User: The target is a bacterial ribosomal protein eL8/eL30/eS12/Gadd45 domain-containing protein.

Target sequence: MSLNQKIINLLTICTRAGKTVIGFDAVCAELKLKKVFCVLLASDISPKTKKEIDFYCEKAGVNALMTPIEKEEYGKYLGKQAAVIAVCDKGFADKFRSIVSQEEILK

Starting nanobody, numbered sequentially: QVQLQESGGGLVQAGGSLRLSCKASGITFNRYFMTWYRQAPGKERELVALISNGGTAATVDSVKGRFTISRDNVQNTVYLEMNNLKPEDTAVYYCNAEPVLSVEDYWGQGTQVTVSS

Expert: All structures and binding effects here are computed, and would need checking by experiment.

User: What does Phe33Ile in the nanobody's CDR1 do?

Expert: It is expected to hurt badly. Phe33 packs against the target's Leu10, Gly91, Phe92 and Lys95, and with isoleucine no reliable complex is predicted. A smaller, branched side chain probably cannot span that patch. The starting design remains the current lead.

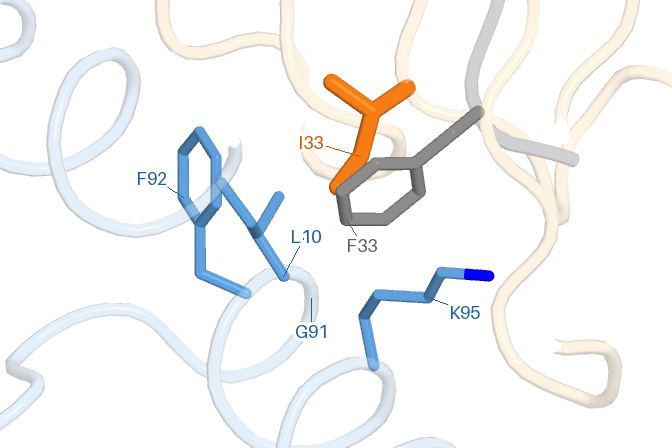
Phe33Ile beside target Leu10, Gly91, Phe92 and Lys95, with the old side chain gray, the new orange and the target blue. Each close-up shows one of several predicted models, with close polar atoms joined by dashes; the text goes by what most predictions agree on, which may be fewer bonds.

User: What about Asn53Leu with Thr59Met in CDR2?

Expert: Predicted affinity is far lower. Asn53 only grazes the target's Gly91, and Thr59 its Ile13 and Arg16. Such faint contacts don't explain why the variant has no dependable placement. Both changes are dropped.

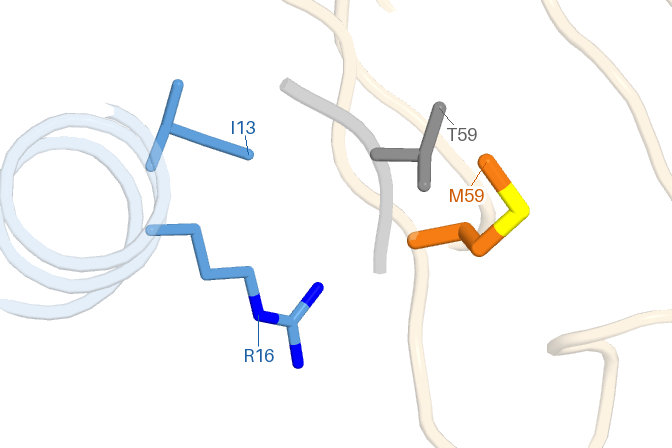
Thr59Met near target Ile13 and Arg16.

User: And Val103Leu with Asp105Glu in CDR3?

Expert: The pair is predicted to be beneficial and joins the current lead. Leucine keeps valine's packing on the target's Ile99 and Gln102. Asp105 has no steady partner, whereas the longer glutamate forms a salt bridge with target Lys6. That extra reach may matter, though either change could be responsible.

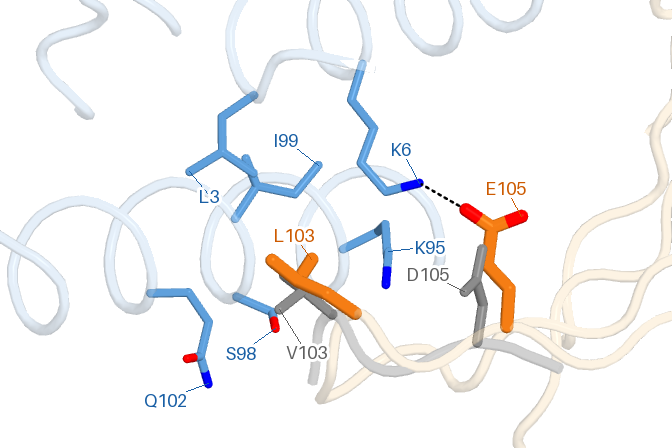
Val103Leu and Asp105Glu with target Lys6, Ile99, Gln102 and their neighbors.

User: How does a round with Ser52Gly, Leu101Ile and Ser102His go?

Expert: It is predicted to destabilize the complex severely, leaving no trustworthy pose. In the current lead, Ser52 rests on target Phe92, while the backbones of Leu101 and Ser102 hydrogen-bond to target Ser98, and Ser102 also to Lys95. Either loop could be disturbed, and nothing is kept.

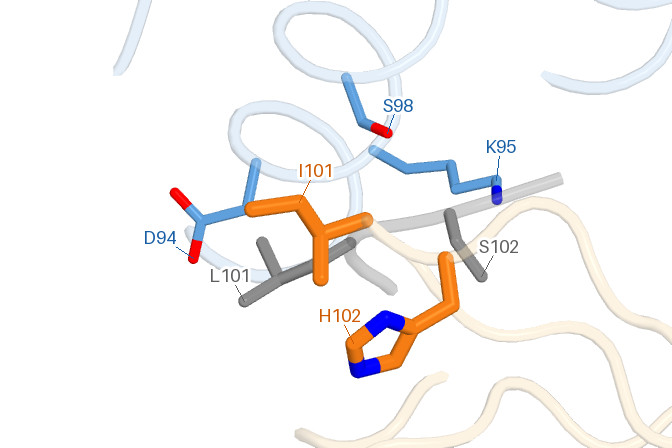
Ser102His and Leu101Ile laid onto the earlier pose, near target Asp94, Lys95 and Ser98.

User: What happens with Leu50Lys, Thr59His and Ser102Gly?

Expert: This variant is much less likely to bind, by the model, and is set aside. Lys50 retains leucine's contact with target Ile13 but loses Phe92, plausibly because a charge suits this greasy patch poorly. His59 still only brushes target Arg16, and Gly102 loses the backbone bond to target Lys95. The nanobody's Phe33 also leaves Leu10, and its Asp61 and Glu98 lose salt bridges to Arg16 and Lys6, respectively.

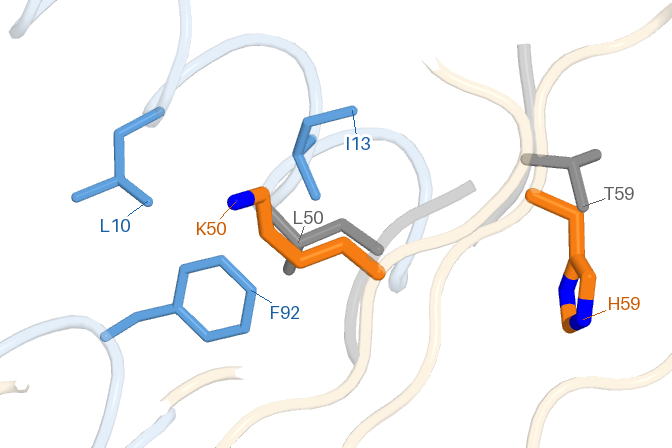
Leu50Lys and Thr59His, with target Leu10, Ile13 and Phe92.

User: Suppose we combine Phe33Met, Leu101Asp and Ser102Asp?

Expert: Together they are expected to hurt greatly, so the current lead stands. Met33 misses target Leu10, both aspartates lose backbone bonds to target Ser98, and the nanobody's Glu105 loses its bridge to Lys6. Its Val100 and Leu103 gain contacts, apparently too little to compensate.

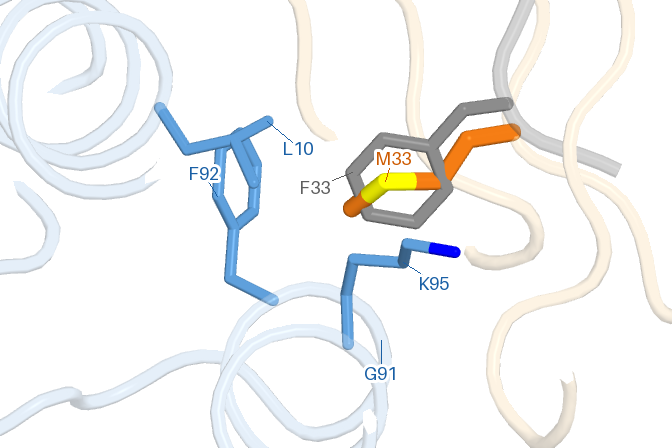
Phe33Met among target Leu10, Gly91, Phe92 and Lys95.

User: What do Ser102His and Leu103Ile do?

Expert: Predicted affinity is lower, and neither is kept. His102 holds the backbone bond to target Lys95 but not Ser98, while Ile103 touches target Gln102 but no longer Ile99. CDR3 seems to fit this helix less closely.

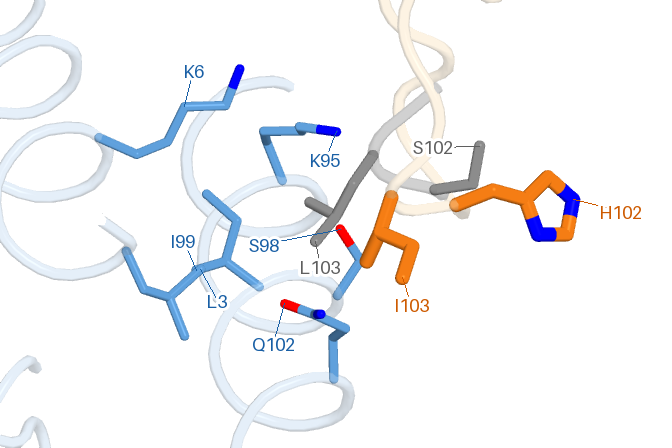
Leu103Ile and Ser102His near target Lys95, Ser98, Ile99 and Gln102.

User: How about Thr56Trp, Ala58Phe and Val100Asp?

Expert: They are predicted to be strongly deleterious, with no credible pose, and are discarded. Thr56 packs on target Lys19, Asp89 and Phe92 and hydrogen-bonds to Asp89, while Ala58 lies against target Arg16 and Ala17. Large rings may crowd both spots. Replacing Val100 could also put a negative charge against its partner, target Asp94.

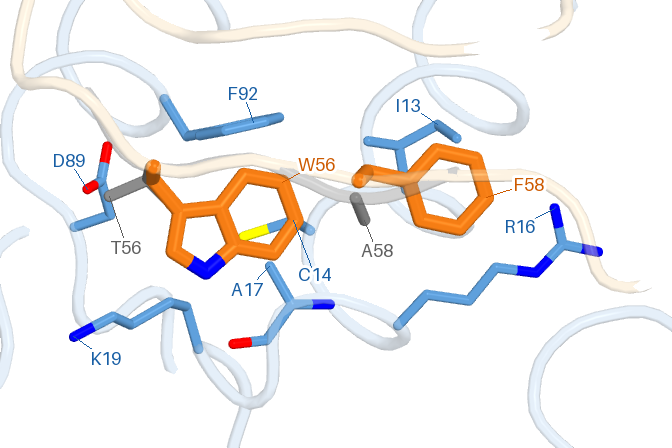
Thr56Trp and Ala58Phe laid onto the earlier pose, near target Arg16, Ala17, Lys19, Asp89 and Phe92.

User: And Glu98Asp alone, in CDR3?

Expert: It is expected to help, and is carried forward. Aspartate keeps both salt bridges, to target Lys6 and Lys95, while giving up glutamate's packing on Lys95. The contacts don't explain the gain, though a shorter side chain may sacrifice less flexibility to make the same pairings.

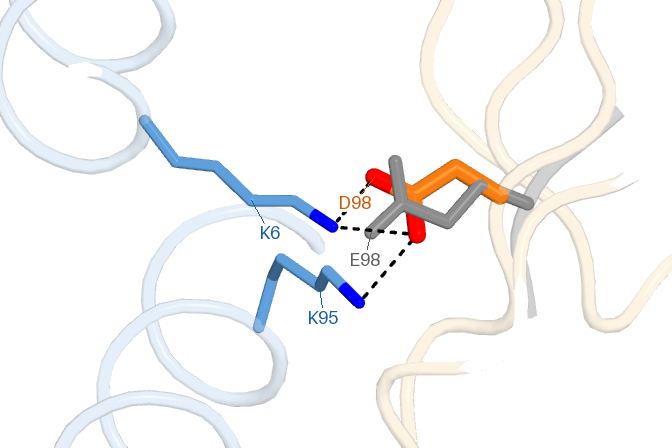
Glu98Asp with target Lys6 and Lys95.

User: What if Asp98Glu is paired with Leu101Arg?

Expert: That is predicted to destabilize the complex, so the current lead stays. Glu98 regains its packing on target Lys95 with the same bridges, but undoes the previous round's gain. Where Leu101 skims target Asp94 and Ser98, arginine forms a salt bridge to the first and a backbone bond to the second. It also approaches the like charge of target Lys90, so its own effect is unclear.

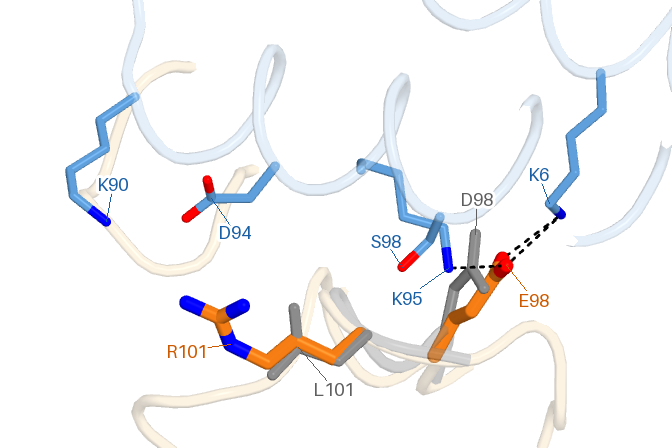
Asp98Glu and Leu101Arg with target Lys6, Lys90, Asp94, Lys95 and Ser98.

User: How do Leu50Ile, Ala57Gly and Ala58Asn fare in CDR2?

Expert: By the model, this variant is more likely to bind, and it becomes the current lead. Ile50 keeps target Ile13 and trades Phe92 for Asn9 and Leu10. Gly57, like alanine, makes only glancing contact. Asn58 leaves target Ala17 but stays on Arg16 and hydrogen-bonds to its backbone.

The nanobody's Leu47 also gains Asn9, and its Thr59 backbone bonds to Arg16, although its Lys64 comes near that positive charge. The loop may be better seated, but no single change can be credited.

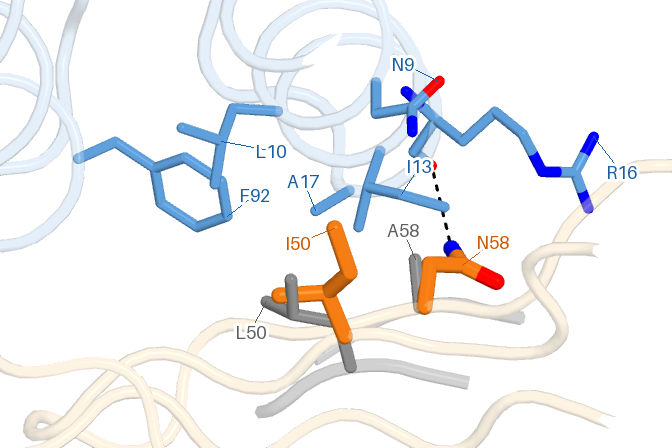
Ala58Asn and Leu50Ile with target Asn9, Leu10, Ile13, Arg16, Ala17 and Phe92.

User: What does Thr56Arg do?

Expert: Predicted affinity falls sharply, with no convincing pose, so threonine stays. It fits among target Lys19, Asp89 and Phe92, hydrogen-bonding to Asp89. Arginine might seem a partner for that aspartate, but is probably too large, as tryptophan may be, and Lys19 could repel it.

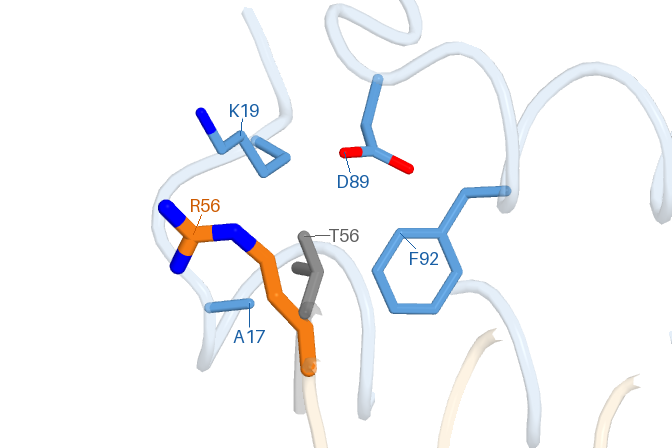
Thr56Arg near target Ala17, Lys19, Asp89 and Phe92.

User: And Ser52Phe with Leu103Ile?

Expert: The pair is expected to hurt considerably and is dropped, with no reliable complex to inspect. A ring may not fit where Ser52 meets target Phe92, and isoleucine could again lose Leu103's contact with target Ile99.

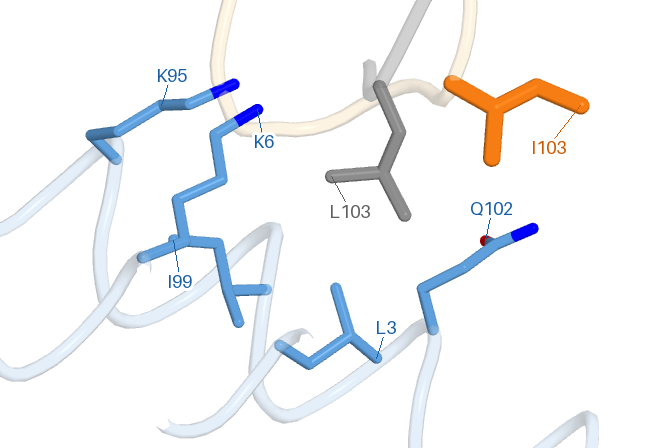
Leu103Ile laid onto the earlier pose, near target Ile99 and Gln102.

User: What about Ser52Leu by itself?

Expert: It is predicted to be highly deleterious, so serine remains. No dependable pose emerges, even though serine's partner, target Phe92, is hydrophobic. There is probably little room here.

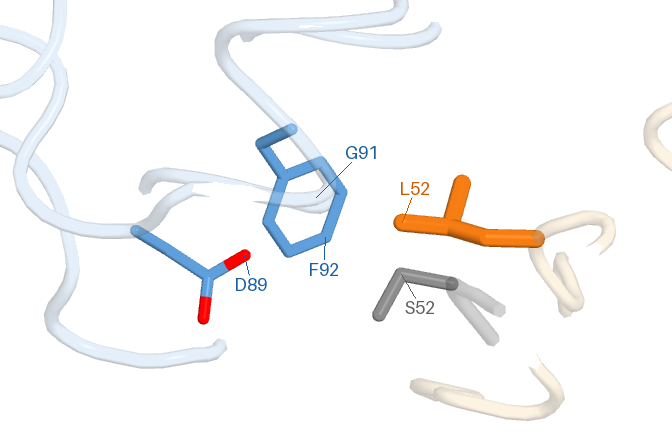
Ser52Leu beside target Asp89, Gly91 and Phe92.

User: How does the round with Ser52Gly, Asp98Glu and Leu103Val turn out?

Expert: Predicted affinity is much lower, the placement is uncertain, and nothing carries over. Glu98 and Val103 both occur in the starting design, where they contact the target's lysines and Ile99, respectively. Suspicion therefore falls on glycine, which may loosen CDR2 or leave a gap against target Phe92, though it is never tried alone.

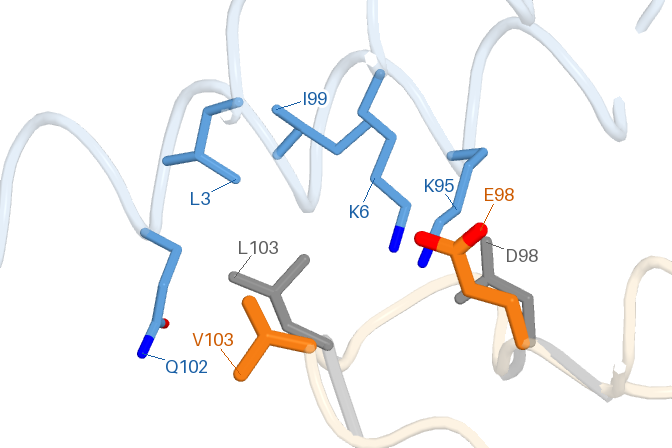
Asp98Glu and Leu103Val laid onto the earlier pose, near target Lys6, Lys95, Ile99 and Gln102.

User: And Gly57Arg with Leu103Ala?

Expert: These are predicted to destabilize the complex greatly, and no credible pose remains. Gly57 lightly touches target Ile13 and Ala17, where arginine may be too bulky. Alanine probably cannot match Leu103's reach to target Ile99 and Gln102. Neither is kept.

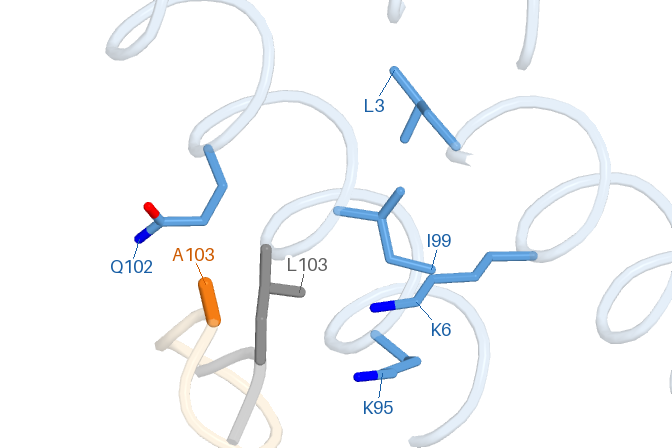
Leu103Ala near target Ile99 and Gln102.

User: Which design comes out best, and what does this target want?

Expert: The best carries Leu50Ile, Ala57Gly, Ala58Asn, Glu98Asp, Val103Leu and Asp105Glu. Its predicted affinity is far higher than the starting design's, and its interface is modelled with confidence.

Final sequence: QVQLQESGGGLVQAGGSLRLSCKASGITFNRYFMTWYRQAPGKERELVAIISNGGTGNTVDSVKGRFTISRDNVQNTVYLEMNNLKPEDTAVYYCNADPVLSLEEYWGQGTQVTVSS

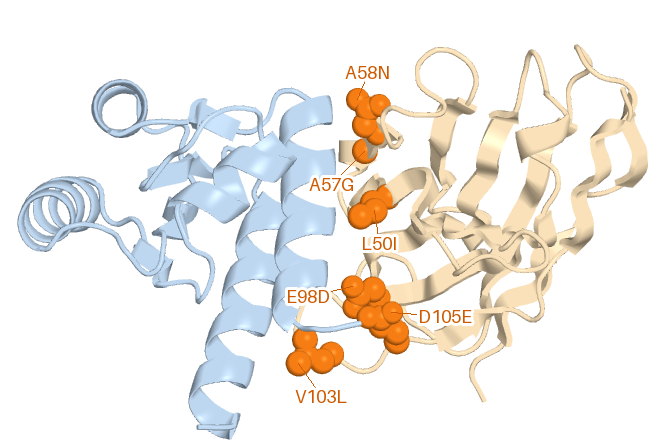
The final complex, with the target pale blue, the nanobody pale orange and the changed side chains as orange spheres.

The predictions favor hydrophobic cover for the target's Leu10, Ile13 and Phe92, supplied by the nanobody's Phe33 and Ile50, with Leu103 reaching target Ile99. In CDR2 they favor small hydroxyl side chains: Ser52 against target Phe92 and Thr56 bonding to target Asp89.

Around that core, the favored design offers acidic partners to the target's positive charges: Asp98 for Lys6 and Lys95, Glu105 for Lys6, and Asp61 for Arg16. The nanobody's Asn58 and Thr59 add hydrogen bonds to Arg16, while its CDR3 backbone at 99, 101 and 102 holds target Lys95 and Ser98.

The clearest things to avoid, by the model, are isoleucine in place of Phe33 and bulk at nanobody positions 52 and 56. Variants with a charge at 50, large residues at 57 or 58, or a replacement for Ser102 also fare poorly, but that evidence comes only from combined changes.